Side-chain substitutions in a minibinder against a putative pre-16S rRNA nuclease

The target is a putative pre-16S rRNA nuclease from Bacillota.

Target sequence: MSYIGIDFGDKRIGIAKSDGHIATIVTTIEVTGIKDAVKKTADIIKEHNAKTVVIGIPKNMDSTEGYRSKRTREFGKLLEEETGITPVYFDERLTTSQAYVYMNETDFRSKKRKGVIDALSAKIILQDYLDFQKNKANQ

Starting binder sequence: SPDLEVLLQLVTDVLEDQGRSDATIREYHDFIRRNVRGDRIDVAAVERRFPNPFVIMLARILMPLQ

Predicted complex (target, then binder):
Amino acid sequence: MSYIGIDFGDKRIGIAKSDGHIATIVTTIEVTGIKDAVKKTADIIKEHNAKTVVIGIPKNMDSTEGYRSKRTREFGKLLEEETGITPVYFDERLTTSQAYVYMNETDFRSKKRKGVIDALSAKIILQDYLDFQKNKANQ
Amino acid sequence: SPDLEVLLQLVTDVLEDQGRSDATIREYHDFIRRNVRGDRIDVAAVERRFPNPFVIMLARILMPLQ
């Protein structure tokens, strides 16, 4: 049960991992376009022998998908072609961590250590996905 | 661990934004490091010593209690 969590962005991608219990940070990678992003991310997925890939998806509050969401799905489709793993898209609106809310509601994300923030976001996304799956299993 | 290094970097950023001295920042870093075992942190000990709500928020997210 090996998981990879992804915070996709145009210039940087945050990556986290888990054995199914605790998500931990792997790294942030710098990328120069979507094909470069897919190649570098696929290499990490293969290196960690991931069985599940979780990608955060930034939907609008009315559940519609904007430009960023569509680019994230394009990335995920190409990543699936490269790895053979169909990604799980986790709605970022389900993430209620105070740190995640703080980063999104302030200029902290845009003004501070962007690579560090991307890695933290990937960890939060993956951890909340795992917690959500546990709550579903307990119904 | 990568999670601890991220925590320490973010703690620095928070404390600099709050106008705290380099000496105070080093004190936070040293105490946090002393209270980490493996990938887990004694968050209660950090909170008792440093009741800084942003630092505690980050510690709870990045370094769950052992």

All structures and binding changes described here are computed predictions, not laboratory measurements.

(1) Following D3Q, in helix 1, the binder is predicted to bind less tightly than the reference, meaning the best design so far, here the starting sequence. The substitution replaces a negative charge with a longer, neutral amide. Neither design can be placed reliably on the target, so no contact explains the difference. D3 stays.

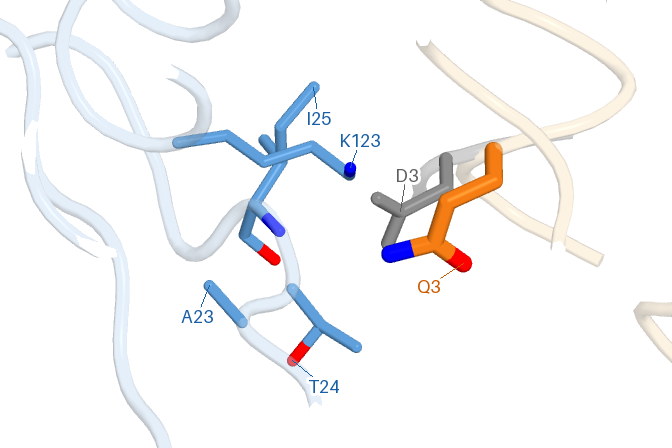
D3Q near target A23, T24, I25 and K123, with the old side chain in gray, the new one in orange and target residues in blue. Dashes in these pictures mark polar contacts in a single prediction; the text follows the consensus of the predictions, so the two can differ.

(2) In terms of predicted binding, D13F, in helix 1, is an improvement over the reference. The binder now takes up a defined position, with the new ring against target F108, R113 and V116. An aromatic ring, the aliphatic stem of an arginine and a valine together offer a largely nonpolar surface, which probably suits phenylalanine better than a small, strongly hydrated aspartate. This variant becomes the reference.

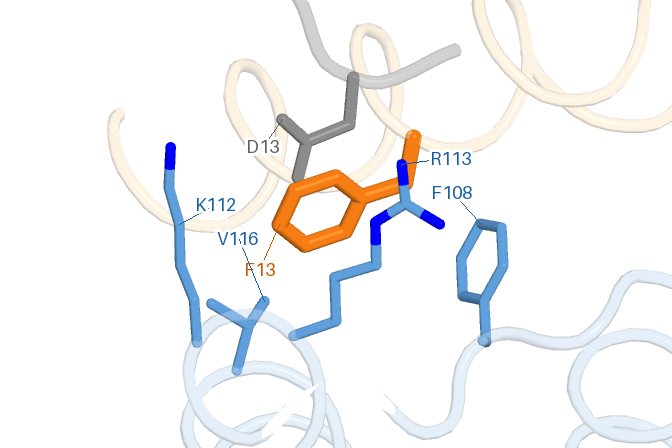
D13F with target F108, K112, R113 and V116.

(3) In comparison to the reference, the binder carrying D3W shows a large loss of predicted affinity. In the reference, binder D3 rests against target T24 and I25, hydrogen-bonds to the backbone of I25 and forms a salt bridge with target K123. A bulky, uncharged indole can reproduce neither polar role of the carboxylate, which may be why the variant has no dependable binding mode. D3 is kept.

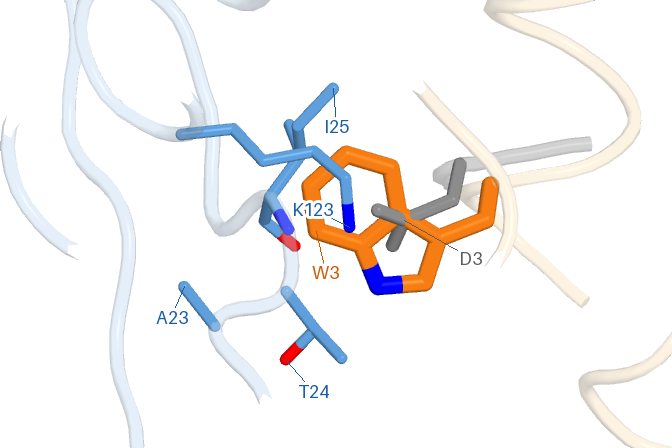
D3W, superimposed on the reference pose, with target A23, T24, I25 and K123.

(4) Variant L58R, in helix 4, is predicted to be strongly affinity-lowering. Binder L58 makes no persistent contact with the target, yet with arginine the binder's placement becomes uncertain. Lost contacts cannot account for this. The leucine may support the binder's own hydrophobic packing, where a charge would be costly, and it is retained.

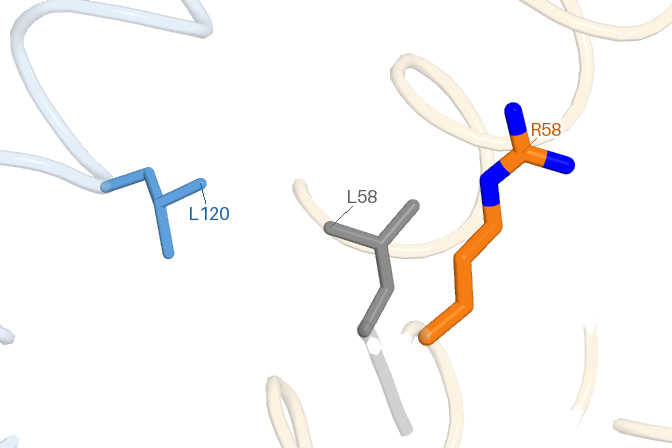
L58R, superimposed on the reference pose, with target L120.

(5) The computed outcome of D3E is a loss of binding. Glutamate preserves the packing against target T24 and I25 and the hydrogen bond to the I25 backbone, but not the salt bridge with target K123. Since the charge is unchanged, the likely cause is geometry: one extra methylene seems to keep the carboxylate from serving both polar partners at once. The reference stands.

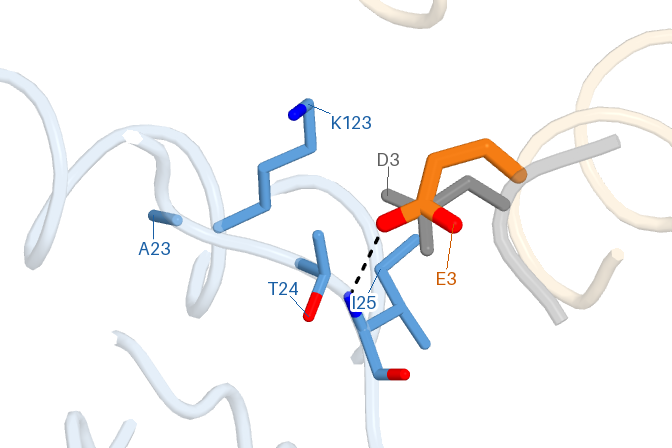
D3E with target A23, T24, I25 and K123.

(6) Following F54L, in helix 4, the binder is expected to hold the target more tightly. Both side chains lie against target Y102, so the gain is not explained by a new partner. The smaller leucine may simply fit the tyrosine ring more comfortably. F54L joins D13F in the reference.

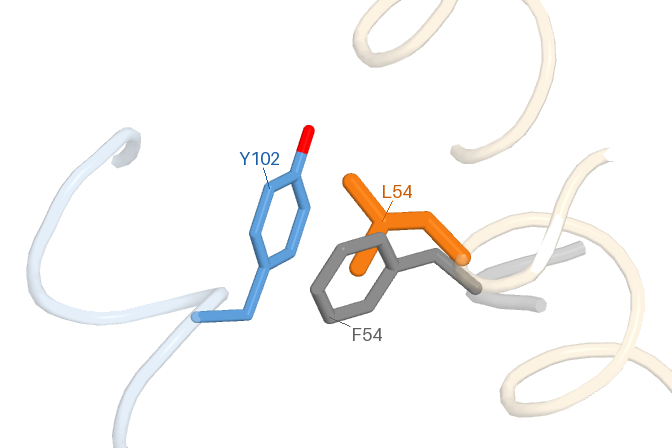
F54L with target Y102.

(7) For modelled binding, L58K is a large step backward. As with arginine, a leucine with no lasting target contact is replaced, and the complex ceases to be well defined. The two results together suggest that binder position 58 does not tolerate a long, positively charged side chain. L58 remains.

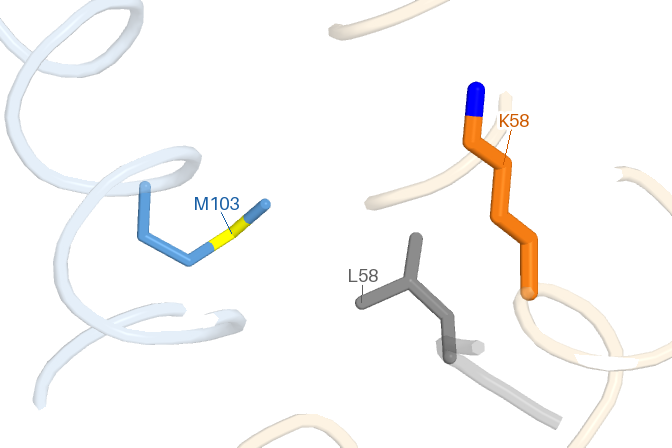
L58K, superimposed on the reference pose, with target M103.

(8) Compared with the reference, which now contains L54, the binder carrying D3E again shows a loss of predicted affinity. The contacts with target T24 and I25 survive, and the salt bridge with target K123 is lost. Farther along helix 1, binder F13 parts from target V116, and binder D17 loses its salt bridge with target R113. A mismatch at one end of the helix may thus disturb the other. Aspartate is kept.

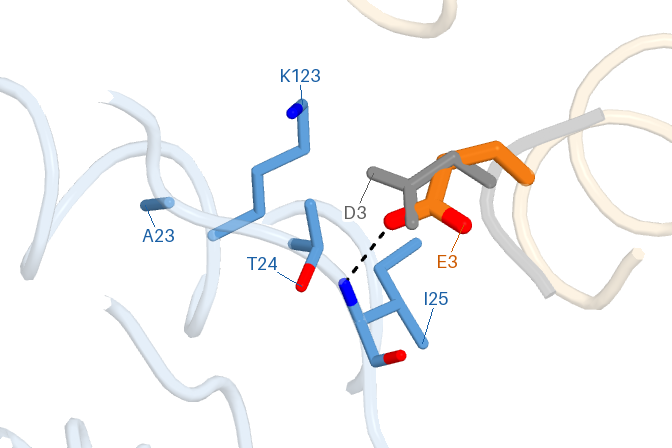
D3E in the L54 background, with target A23, T24, I25 and K123.

(9) The variant combining F13L in helix 1 with L62R in helix 4 is computed to be strongly affinity-lowering. In the reference, binder F13 covers target R113 and V116, while binder L62 lies against target L120 and K123. The variant has no reliable placement. Reduced nonpolar surface at position 13 and a positive charge beside the target's lysine are both plausible causes, but they cannot be separated. Neither substitution is adopted.

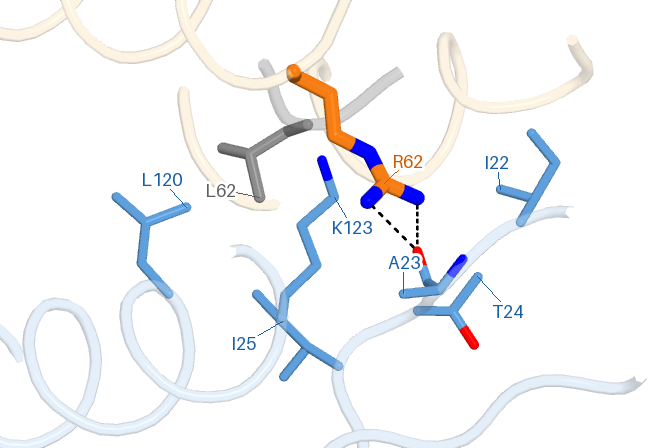
L62R with target I22, A23, T24, I25, L120 and K123.

(10) The predicted outcome of P2L, at the start of helix 1, is a loss of binding. Binder P2 sits against target I25, whereas leucine, although larger, only grazes target I25 and V26. Proline is well suited to the first turn of a helix, and its compact, rigid ring may hold this contact better than a flexible chain. P2 stays.

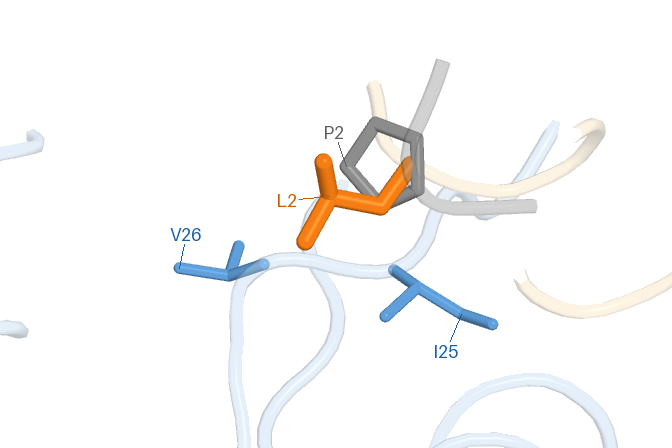
P2L with target I25 and V26.

(11) Following L62F in helix 4 and L65V in the loop after it, the binder is predicted to bind far less tightly. Binder F62 keeps the leucine's contacts with target L120 and K123 and adds target I25, while binder L10 gains target L120. Neither residue at binder position 65 engages the target consistently. The contacts do not explain the loss, and they show that touching more of the target need not mean a better fit. Both substitutions are dropped.

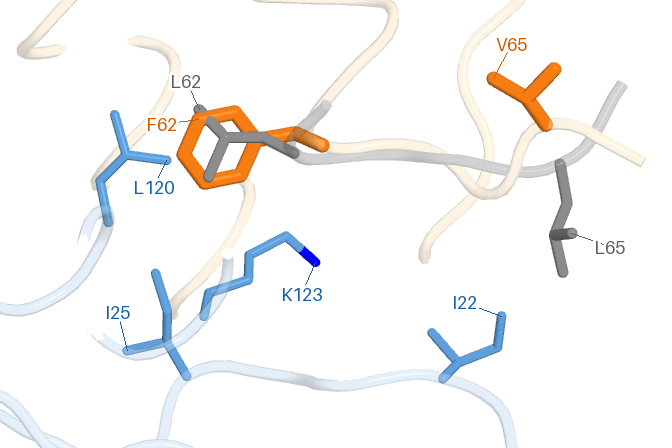
L62F and L65V with target I22, I25, L120 and K123.

(12) In terms of computed binding, Q9L in helix 1 together with M57N in helix 4 is a major setback. In the reference, binder Q9 meets target V116, and binder M57 lies across target Q98 and A99. The variant cannot be positioned with confidence. A short, polar asparagine may be unable to replace the methionine's packing, although Q9L could also contribute. The reference is unchanged.

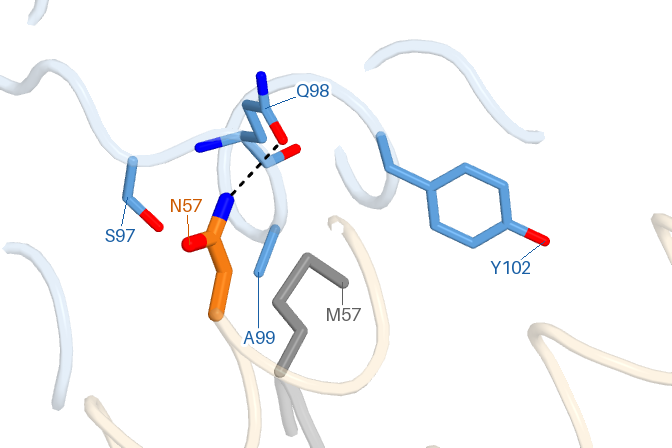
M57N with target S97, Q98, A99 and Y102.

(13) Relative to the reference, the binder carrying E16A in helix 1 and P64I in the C-terminal loop shows a large drop in predicted affinity. Binder E16 forms a salt bridge with target R113 in the reference, and binder P64 just brushes target I22. The variant's binding mode is uncertain. Alanine cannot form the ion pair, and removing proline may loosen the loop, so either could be responsible. Neither is carried forward.

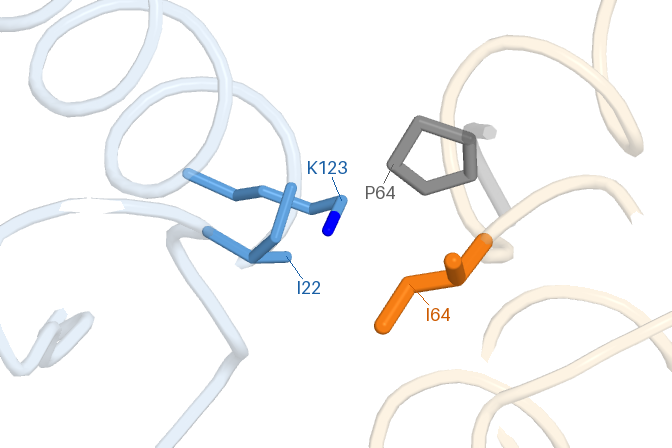
P64I with target I22 and K123.

(14) The variant with D3H and L54H is modelled as strongly affinity-lowering. The binder sits differently on the target. Its H3 only skims target T95, in place of the aspartate's contacts with target T24, I25 and K123, and its H54 hydrogen-bonds to target Y102 where leucine made a packing contact. Loss of the aspartate would fit the earlier results, but the effect of each histidine is unresolved. Both are set aside.

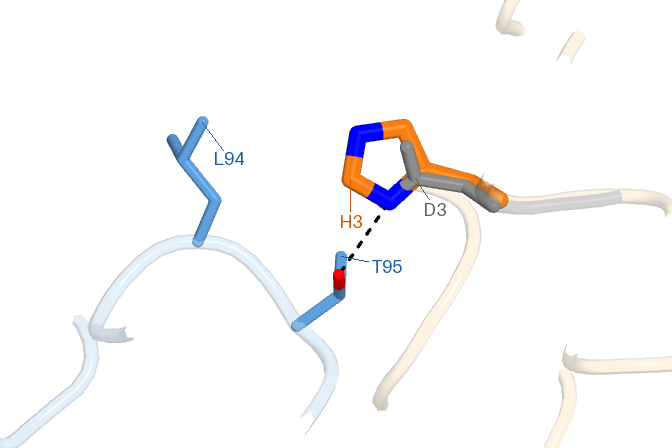
D3H, with the reference binder superimposed on the variant's pose, near target L94 and T95.

(15) The expected outcome of Q9L with D17S, both in helix 1, is a loss of binding. Binder L9 touches target V116 as the glutamine does, but serine at binder position 17 gives up the salt bridge with target R113 and finds no stable partner on the target. The missing ion pair is the more visible explanation, though Q9L is never tested alone. Q9 and D17 are retained.

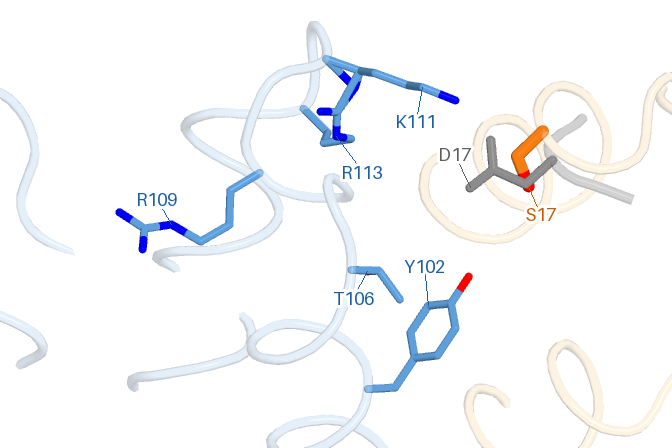
D17S with target Y102, T106, R109, K111 and R113.

(16) Following L54M and I61T, both in helix 4, the binder is predicted to bind far more tightly. The direct partners are unchanged: target Y102 for binder position 54, and target A99 and I124 for position 61. Elsewhere, binder M57 now reaches target Y102, and binder P64 settles against target I22. The new side chains may let helix 4 seat more closely, but this variant alone cannot divide the credit. Both enter the reference.

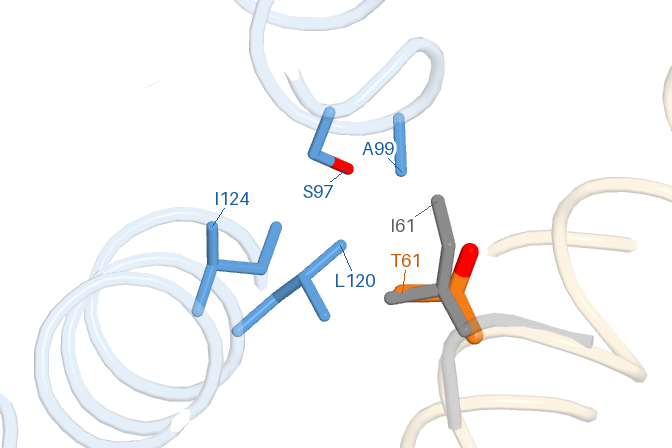
I61T with target S97, A99, L120 and I124.

(17) In terms of predicted binding, the reversal T61I is a large step backward. Isoleucine still meets target A99 and I124, but binder M57 loses target Y102. Because binder M54 is present in both designs, the comparison isolates position 61 and shows that threonine matters in this background. Both residues are beta-branched, and the smaller threonine probably allows a closer approach, since no hydrogen bond to the target appears for it. T61 stays.

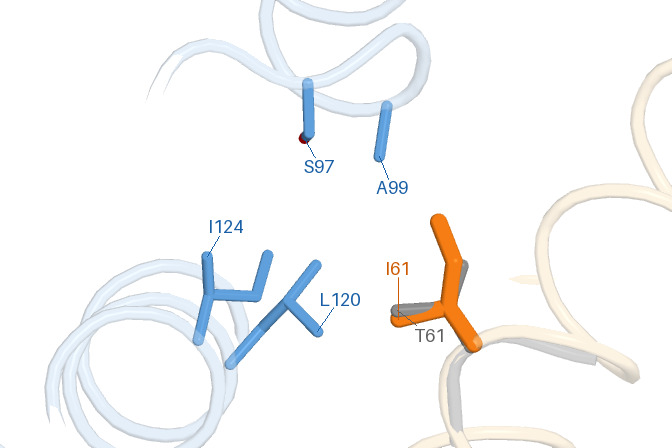
T61I with target S97, A99, L120 and I124.

(18) In comparison to the reference, the binder carrying F13W shows essentially no change in predicted affinity. Tryptophan covers the same target residues, F108, R113 and V116. Around it, binder V14 exchanges target Y102 for F108, binder Q9 leaves target V116, and binder E16 loses its salt bridge with target R113. The site appears to accommodate a larger ring through rearrangement, without net benefit. F13 is kept.

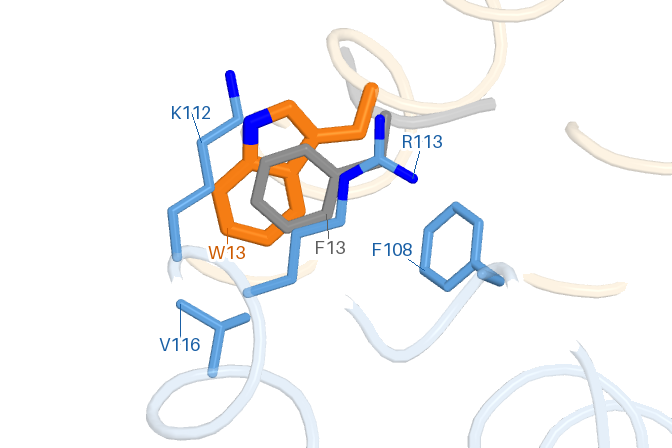
F13W with target F108, K112, R113 and V116.

(19) The variant pairing D3N with M63F, in the C-terminal loop, is predicted to be strongly affinity-lowering. Its position on the target is no longer well determined. Asparagine matches aspartate in size but cannot form the salt bridge with target K123, while binder M63 has no regular target contact to lose. The missing charge is a reasonable explanation, though an effect of M63F cannot be excluded. Neither is adopted.

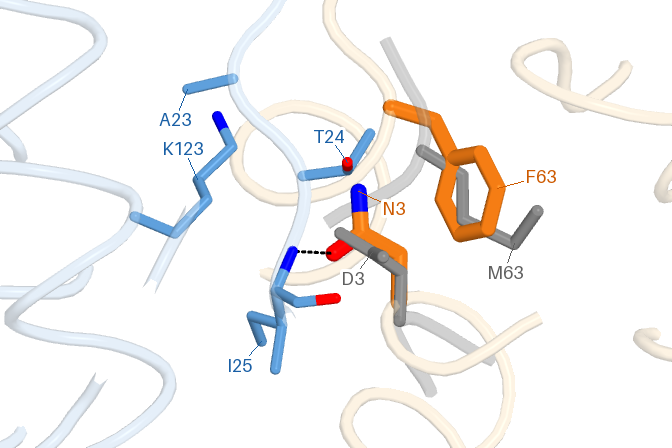
D3N and M63F, with target A23, T24, I25 and K123.

The best design of the series is variant 16, which differs from the start by D13F, F54M and I61T. It is predicted to bind far better than the starting design, and its interface is modelled with confidence.

Final binder sequence: SPDLEVLLQLVTFVLEDQGRSDATIREYHDFIRRNVRGDRIDVAAVERRFPNPMVIMLARTLMPLQ

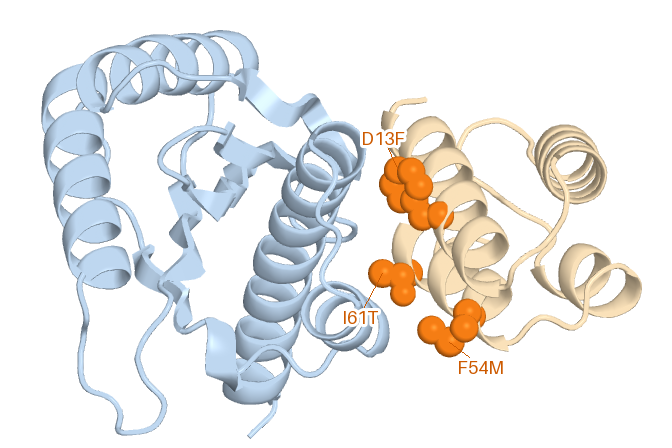
The whole final complex, with the target in pale blue, the binder in pale orange and the side chains that differ from the start as orange spheres.

The predictions favor a binder that engages this target through helices 1 and 4. Helix 1 is best served by aspartate at position 3, whose length and charge suit both the backbone of target I25 and the side chain of target K123. At position 13 they favor an aromatic ring over target F108, R113 and V116, with phenylalanine and tryptophan about equal. Proline is preferred to leucine at position 2. Binder V6, Q9, L10 and V14 complete the packing, and the acidic E16 and D17 pair with target R113, although none of these six is varied alone.

On helix 4, the predictions favor an aliphatic side chain at position 54 against target Y102, methionine in the best design, and the small threonine at position 61 against target A99 and I124. The favored design also keeps M57 across target Q98, A99 and Y102, and L62 against target L120 and K123, with a backbone hydrogen bond to that lysine. Binder P64 follows, against target I22.

The predictions disfavor lengthening or neutralizing binder D3, placing a positive charge at position 58 and restoring isoleucine at position 61. With less certainty, because the evidence comes from paired substitutions, they also disfavor removing the acids at positions 16 and 17, histidine at 54, asparagine at 57, and arginine or phenylalanine at 62.